# Mutating a minibinder against an RNA polymerase sigma subunit

The starting design is a 67-residue helical minibinder that lays its third helix across a largely hydrophobic surface of a gammaproteobacterial RNA polymerase sigma subunit, with its second helix alongside. All structures and effects here come from computation, not experiment.

Target: MSDKEQSDEALYRLFRKGDDRAFETLYQRYRQTLYLFLLRSSHCTGDADELYQDVWSRIISAGKPFDGGSFKAYAFRIARNLIIDRYRRAHLTLVTDQESLHESVQPGKSVEEQMHDEECSERLKRYIGQLPVEQREVFLLKEEAGLTLAQIAAMIDTGRETVKSRMRYALKQLRQRLEECL

Starting design: MIEKIEKLAKKAKKFVKKNKNSKKIREPAIQIYMELRELFRKSGNPKEQEKIWFLLIIILLIIIKED

This is the structural model for those sequences.
Amino acid sequence: MSDKEQSDEALYRLFRKGDDRAFETLYQRYRQTLYLFLLRSSHCTGDADELYQDVWSRIISAGKPFDGGSFKAYAFRIARNLIIDRYRRAHLTLVTDQESLHESVQPGKSVEEQMHDEECSERLKRYIGQLPVEQREVFLLKEEAGLTLAQIAAMIDTGRETVKSRMRYALKQLRQRLEECL
Amino acid sequence: MIEKIEKLAKKAKKFVKKNKNSKKIREPAIQIYMELRELFRKSGNPKEQEKIWFLLIIILLIIIKED
Repeated sequence: MSDKEQSDEALYRLFRKGDDRAFETLYQRYRQTLYLFLLRSSHCTGDADELYQDVWSRIISAGKPFDGGSFKAYAFRIARNLIIDRYRRAHLTLVTDQESLHESVQPGKSVEEQMHDEECSERLKRYIGQLPVEQREVFLLKEEAGLTLAQIAAMIDTGRETVKSRMRYALKQLRQRLEECL
Repeated sequence: MIEKIEKLAKKAKKFVKKNKNSKKIREPAIQIYMELRELFRKSGNPKEQEKIWFLLIIILLIIIKED
């Protein structure tokens, strides 16, 4: 009974009827994964906070319910679209500012220390950011957002084999670059 | 709870390295990966969630066969 009413889709329907507790539950389920997806999909950490608020604002203010689908896929489609719009604006305005990303580099630049989880975690983040954008989005939608390859293919409007190929290539590159962490 | 997950991740890492290319090994490692994903989804602590996520990605990269 409560498991059925705890599905994301059921919570969303209750929220649309004015149930604020249902919305709070739904929000808590997605607050961290949605935020981390935005953070790792954008190269500017300051933008993640604004994008996060925009995603939820769009979900709250939607005039009609999403129809017949996964709420997760709906939410991450909104996030993806906002990232794309932000990048288009950034490329028109931002030509030179790559240095601010470098300043967030951790102090341990000389790698004589043991390869422990914090160093490898920071390297993973960096190498994800260096993936081609089409591969990075598939990787993050699959592994961070938790969407299926079929859901991703539908979201991006491409073939399922293309999504599989992008995923496989992303994983191969990450494995090669993180070999000493494995 | 994190300590248990890290122990499971280490165990899967060691097991996969010992029995490279064995299809029988990948099923247990995949199960550990799925358990890490569930814990990642349920974690309310951003630092824990980030560590869990890193571990599940490491396990995934270890168990990739080829391609």

Every mutation is in the binder, and the residues it contacts are the target's. Each mutant is made from, and compared with, the best design so far, called the parent sequence.

## Phe40Tyr + Leu60Phe

Binder Phe40 rests on target Thr33, and Leu60 on Glu143 and Leu171. Is this pair expected to enhance or reduce affinity?

It is expected to reduce it sharply, leaving no reliable pose. A ring at 60 may be too bulky, though the added hydroxyl at 40 could also be responsible.

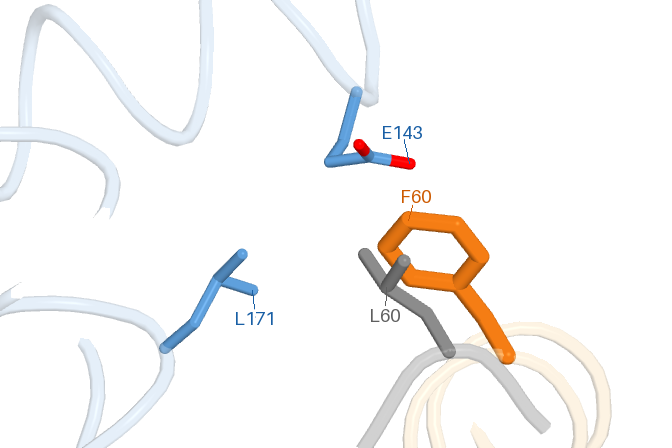
Leu60Phe beside Glu143 and Leu171, with the old side chain gray, the new one orange and target residues blue. Only one of the repeated predictions is pictured each time, with dashes for its possible hydrogen bonds; the text follows the consensus of the predictions, so the two can differ.

## Lys13Glu + Lys17Glu + Phe54Tyr + Leu61Ala

Lys13 grazes target Cys181, and Lys17 has no steady partner. Phe54 covers Asp117, Cys120, Ser121 and Leu124, while Leu61 meets Leu171, Leu174, Arg175 and Leu182. Would this mutant mature affinity?

No, predicted affinity erodes severely, and the placement becomes uncertain. Alanine probably leaves the leucine cluster unfilled, and glutamate at 13 may repel target Asp117.

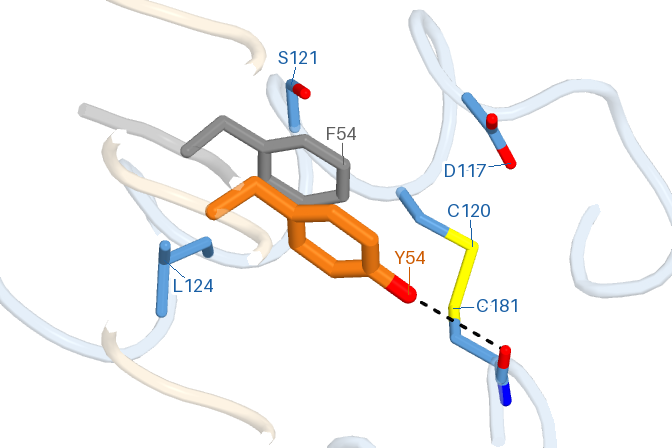
Phe54Tyr among target Asp117, Cys120, Ser121 and Leu124.

## Arg37Lys + Ile57Leu

Arg37 grips target Glu143 through a salt bridge and a backbone hydrogen bond. Ile57 touches Leu124, Phe139 and Glu143. Would dropping this mutant mean missing a better binder?

No, predicted binding declines steeply, with no dependable complex. Conservative swaps still change geometry: lysine may be unable to make both of arginine's bonds.

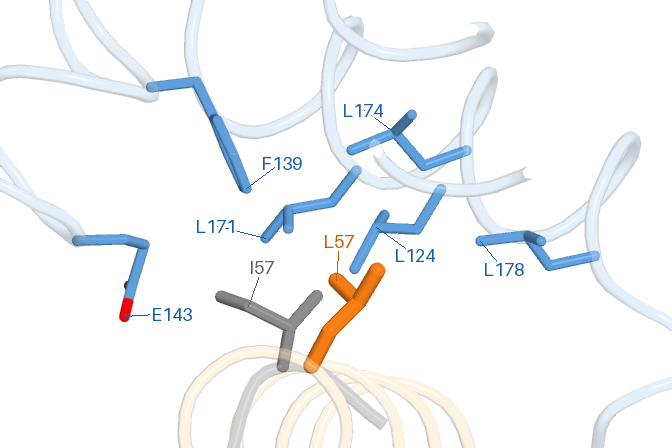
Ile57Leu near target Leu124, Phe139 and Glu143.

## Tyr33Pro + Leu56Ile + Leu61Ala + Asp67Val

Binder Tyr33 hydrogen-bonds to target Glu143, which Leu56 only brushes. Leu61 sits in the leucine cluster, and Asp67 has no lasting contact. Should affinity rise or fall?

It is expected to fall a long way, and no convincing pose emerges. Proline removes the hydrogen bond and probably disrupts the second helix.

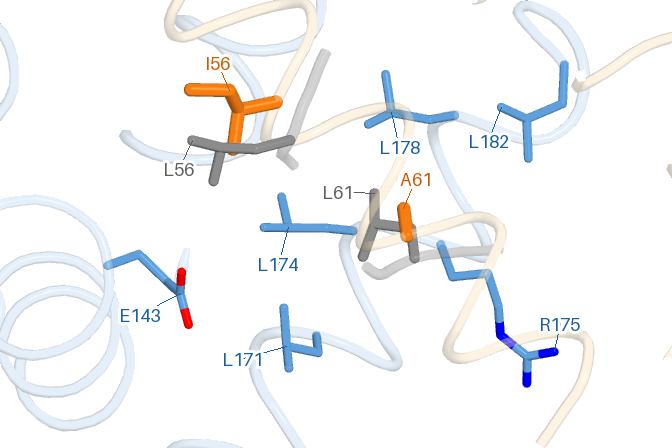
Leu61Ala and Leu56Ile with target Glu143, Leu171, Leu174 and Arg175.

## Lys13Arg + Lys51Arg

Lys13, on the first helix, just reaches target Cys181, and Lys51, on the third, holds nothing steadily. Is this an affinity-maturing change?

Yes, predicted affinity improves, and this becomes the parent sequence. Both arginines form salt bridges with target Asp117. The charge is unchanged, so the guanidinium group's reach and extra hydrogen-bond donors probably explain the gain.

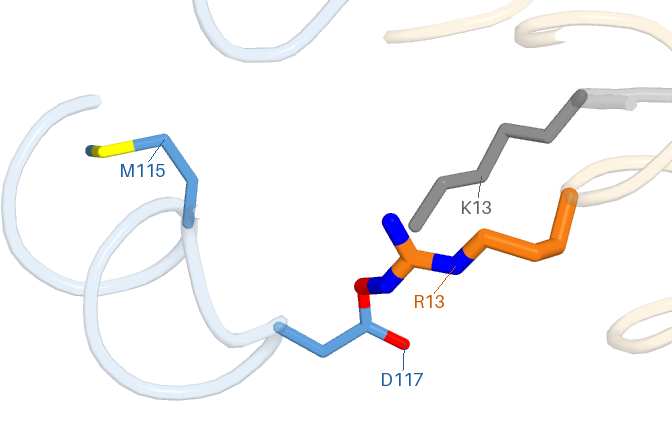
Lys13Arg near target Met115 and Asp117, with the old binder laid onto the new pose.

## Lys20Glu + Arg51Phe + Phe54Leu + Leu61Phe

Lys20 lies in a loop without a steady partner. Arg51 pairs with target Asp117, Phe54 covers Asp117, Cys120 and Ser121, and Leu61 now also reaches Leu178. Would skipping this mutant forfeit a better binder?

No, it is predicted to bind far worse and cannot be placed reliably. Phenylalanine cannot keep the salt bridge at 51 and may crowd the cluster at 61.

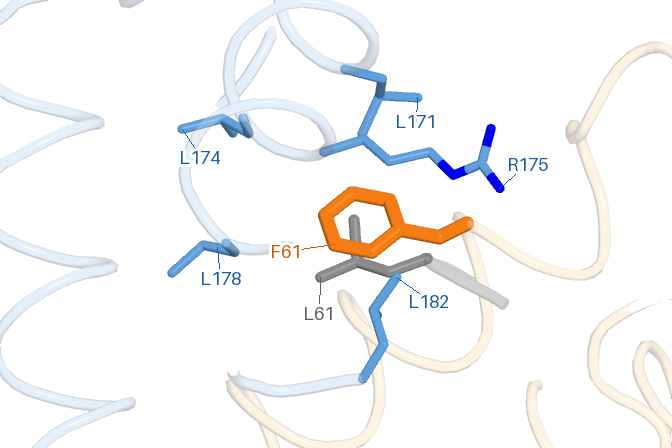
Leu61Phe against target Leu171, Leu174, Arg175, Leu178 and Leu182.

## Ile57Thr + Lys65Met

Ile57 lies against target Leu124, Phe139 and Glu143, and Lys65 against Arg175. Is the expected effect enhancing or reducing?

It is strongly reducing in the prediction. Thr57 keeps only Leu124, while Met65 stays on Arg175 and adds a hydrogen bond through its backbone. Phe54 loses Asp117 and Leu61 loses Leu178, suggesting looser packing along the helix, though neither mutation can be singled out.

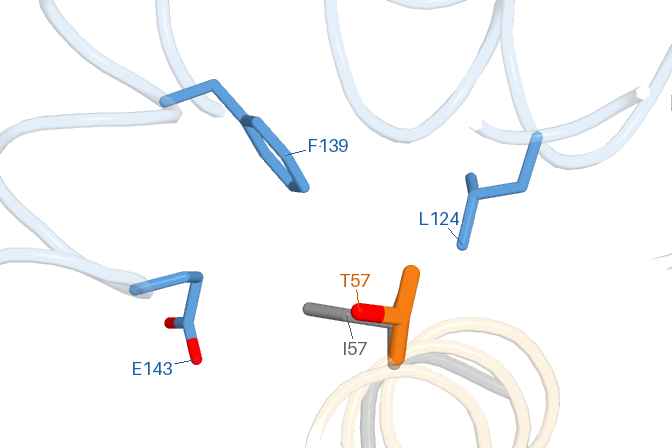
Ile57Thr beside target Leu124, Phe139 and Glu143.

## Val16Trp + Trp53Leu + Phe54Trp + Lys65Met

Trp53 spans target Arg40, Leu124, Ile128, Phe139, Leu140 and Glu144 and hydrogen-bonds to the Glu143 backbone. Val16 skims Leu182, Phe54 covers the Cys120 patch, and Lys65 meets Arg175. Does affinity mature?

No, predicted affinity drops heavily, with no trustworthy pose. Leucine may underfill the broad pocket at 53, while tryptophan may overfill the neighboring site.

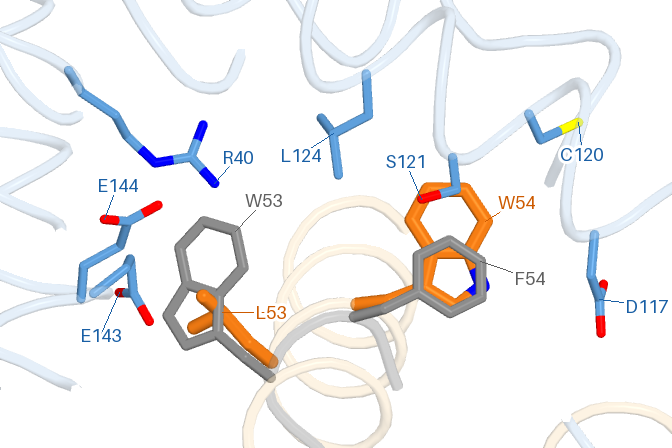
Trp53Leu and Phe54Trp with target Arg40, Cys120, Leu124 and Glu143.

## Ile2Lys + Val16Trp + Trp53Phe + Ile64Glu

Ile2 has no steady contact, Val16 skims target Leu182, Trp53 fills its pocket, and Ile64 touches Leu171 and Arg175. Would discarding this mutant lose a better binder?

No, it is predicted to bind about the same, so the parent sequence stays. Phe53 loses the hydrogen bond, Ile128 and Leu140 but keeps most of the pocket, suggesting that a smaller ring suffices. Glu64 retains only Leu171, Lys2 and Trp16 find no stable partners, and binder Phe40 gains Glu144.

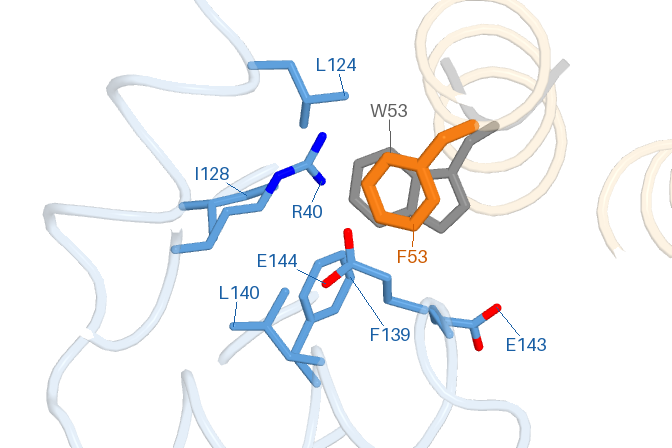
Trp53Phe among target Arg40, Leu124, Phe139, Glu143 and Glu144.

## Pro46Asn + Phe54Ile + Leu60Tyr + Leu61Ile

Pro46 touches target Gln32, Phe54 the Cys120 patch, Leu60 Glu143 and Leu171, and Leu61 the leucine cluster. Which way is affinity expected to move?

It is expected to move far down, with the pose unresolved. A ring at 60 is again a suspect, as is losing the ring at 54.

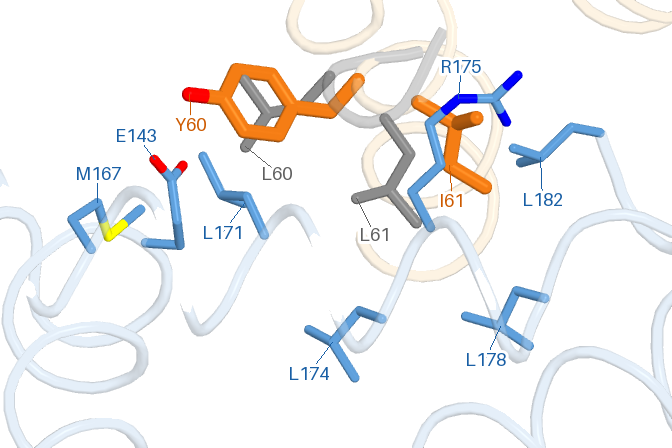
Leu61Ile and Leu60Tyr near target Glu143, Leu171 and Leu174, with the mutant laid onto the earlier design's pose.

## Phe40Ala + Leu61Gln

Binder Phe40 now only grazes target Glu144, and Leu61 contacts four leucines and Arg175. Would this pair count as affinity-maturing?

No, modelled affinity erodes badly, and no credible complex forms. Burying a polar amide among leucines is probably costly, although Phe40 could also support the binder's fold.

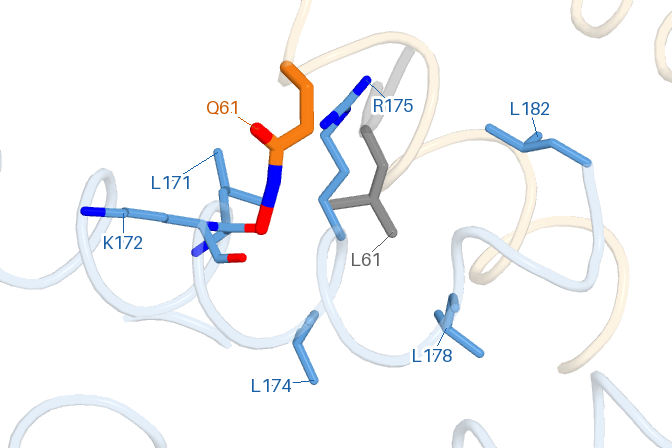
Leu61Gln facing target Leu171, Leu174, Leu178 and Leu182.

## Val16Trp + Pro46Arg + Gln49Tyr + Trp53Phe

Pro46 and Gln49 both rest on target Gln32, Val16 skims Leu182, and Trp53 occupies the Phe139 pocket. Would leaving this mutant out mean missing a better binder?

Yes, it is predicted to bind better and becomes the parent sequence. Tyr49 lies across Gln32, Thr33, Leu36 and Glu144, hydrogen-bonding to Thr33 and Glu144. Arg46 reaches Leu36, Trp16 settles on Leu182, Phe53 holds the pocket, and Glu50 regains a salt bridge to Arg40. Trp16 and Phe53 appeared in the neutral mutant, so the mutations at 46 and 49 are the likelier contributors.

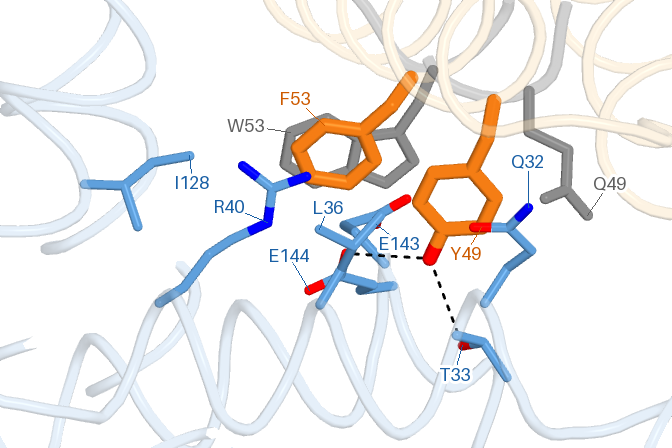
Trp53Phe and Gln49Tyr with target Gln32, Thr33, Leu36, Arg40 and Glu144.

## Phe40Tyr + Arg46Trp + Ile58Gln + Lys65His

Binder Phe40 brushes target Glu143 and Glu144. Arg46 meets Leu36, Ile58 meets Leu182, and Lys65 meets Arg175. Should this enhance or reduce affinity?

A large reduction is expected, with no settled pose. Glutamine may suit Leu182 poorly, but the contacts identify no single cause.

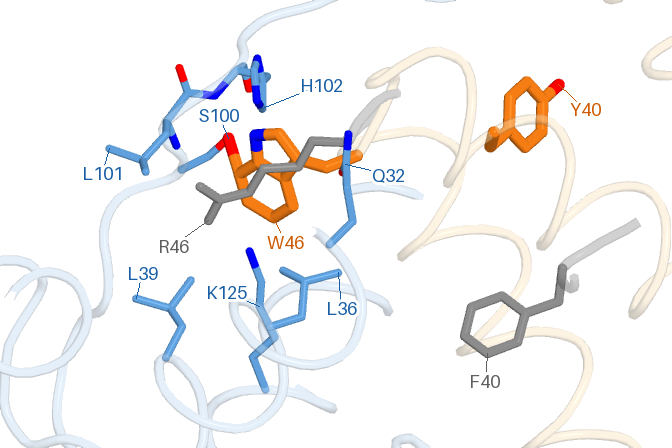
Arg46Trp and Phe40Tyr with target Gln32, Leu36 and Leu39.

## Arg13Tyr + Glu50Ala + Arg51Lys + Phe53Leu

Arg13 and Arg51 pair with target Asp117, Glu50 pairs with Arg40 and Lys125, and Phe53 fills the pocket. Is affinity matured here?

No, predicted affinity erodes greatly, and the binder has no clear placement. Removing two charged groups and the pocket's ring probably costs too many anchors.

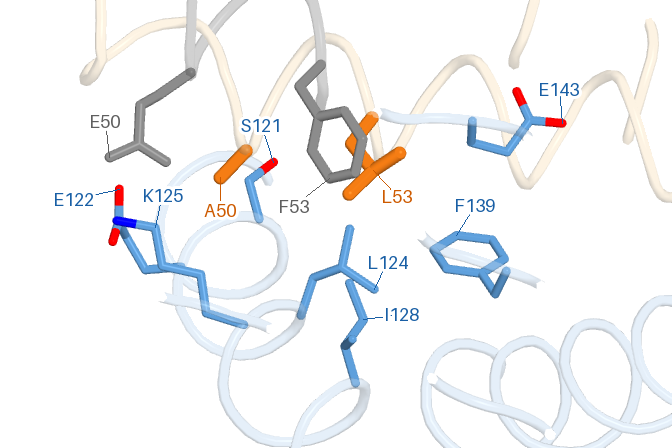
Phe53Leu and Glu50Ala near target Leu124, Lys125, Ile128 and Phe139.

## Phe54Leu + Ile57Met + Ile58Phe + Leu60Ala

Phe54 covers the Cys120 patch, Ile57 touches target Leu124, Phe139 and Glu143, Ile58 touches Leu182, and Leu60 touches Glu143 and Leu171. Would omitting this mutant sacrifice a better binder?

No, computed binding is far weaker, and the pose is unreliable. Reshaping four neighbors may spoil the fit, and every mutant that replaces Phe54 has fared badly.

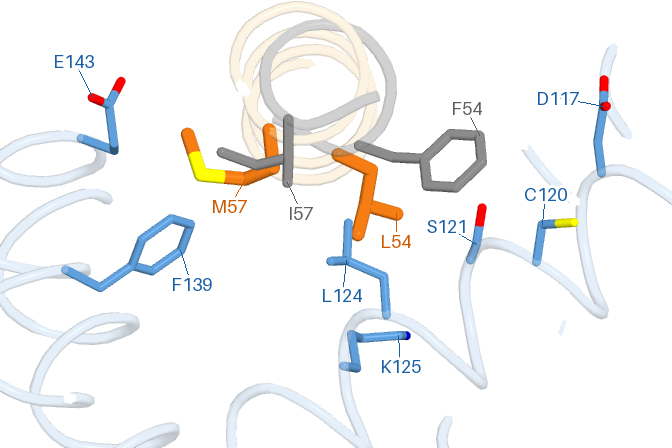
Ile57Met and Phe54Leu beside target Cys120, Leu124 and Phe139.

## Glu50Asn + Arg51Met

Glu50 bridges to target Arg40 and Lys125, and Arg51 to Asp117. Is neutralizing both expected to enhance or reduce affinity?

It is expected to reduce it. Asn50 keeps a hydrogen bond to Arg40, and Met51 leans on Asp117 and Glu118, but these probably cannot replace the salt bridges. Tyr49 also loses its bond to Thr33, and Ile64 loses Arg175.

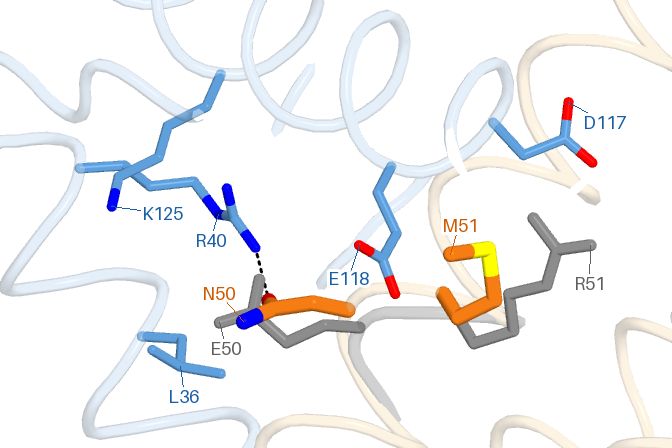
Glu50Asn and Arg51Met with target Arg40, Asp117, Glu118 and Lys125.

## Ile2Lys + Ile57Thr + Leu60Ala + Leu61Ile

Ile2 has no steady partner. Ile57 and Leu60 flank target Glu143, also touching Leu124 and Phe139, and Leu171, respectively. Leu61 fills the leucine cluster. Would this mutant mature affinity?

Yes, predicted affinity improves, and all four mutations are kept. Thr57 holds Leu124 and Phe139, Ala60 holds Leu171, Ile61 holds Leu171, Leu174 and Arg175, and Lys2 stays free. Ile64 loses Arg175, but Trp16 gains Arg175 and Leu178, and binder Tyr33 bonds to Lys142. A slimmer third helix may let the other helices approach. The mutations at 57, 60 and 61 each appeared in a much weaker mutant, so their value seems to depend on context.

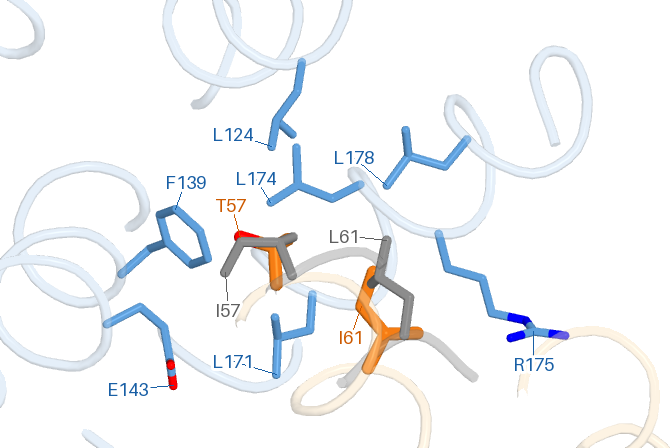
Leu61Ile and Ile57Thr with target Leu124, Phe139, Leu171, Leu174 and Arg175.

## What this target wants

That last mutant is the best overall, with a confidently modelled interface and far better predicted binding than the start.

Final design: MKEKIEKLAKKARKFWKKNKNSKKIREPAIQIYMELRELFRKSGNRKEYERIFFLLTIIAIIIIKED

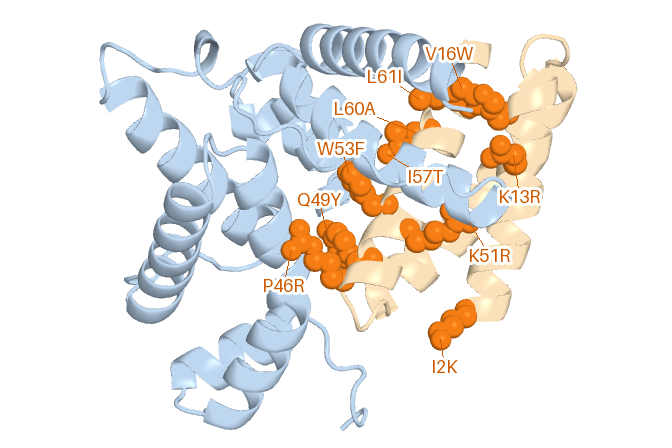
The final complex, with the target pale blue, the binder pale orange and side chains that differ from the start as orange spheres.

The predictions favor an aromatic ring at binder position 53 for the target's Phe139 pocket and phenylalanine at 54 over Cys120 and Leu124. They favor branched aliphatic residues at 58 and 61 against the target's leucines, with Trp16 alongside. Smaller residues at 57 and 60 work in combination with Ile61.

Around this core, they favor arginines at 13 and 51 for target Asp117, glutamate at 50 for target Arg40 and Lys125, and Tyr33 and Arg37 for target Glu143. Tyrosine at 49, with Arg46, extends the interface toward target Thr33 and Leu36.

They disfavor leucine at 53, replacing Phe54, rings at 60, alanine, glutamine or phenylalanine at 61, and removing the salt bridges. No mutation was tested alone, so each preference is an inference from combinations.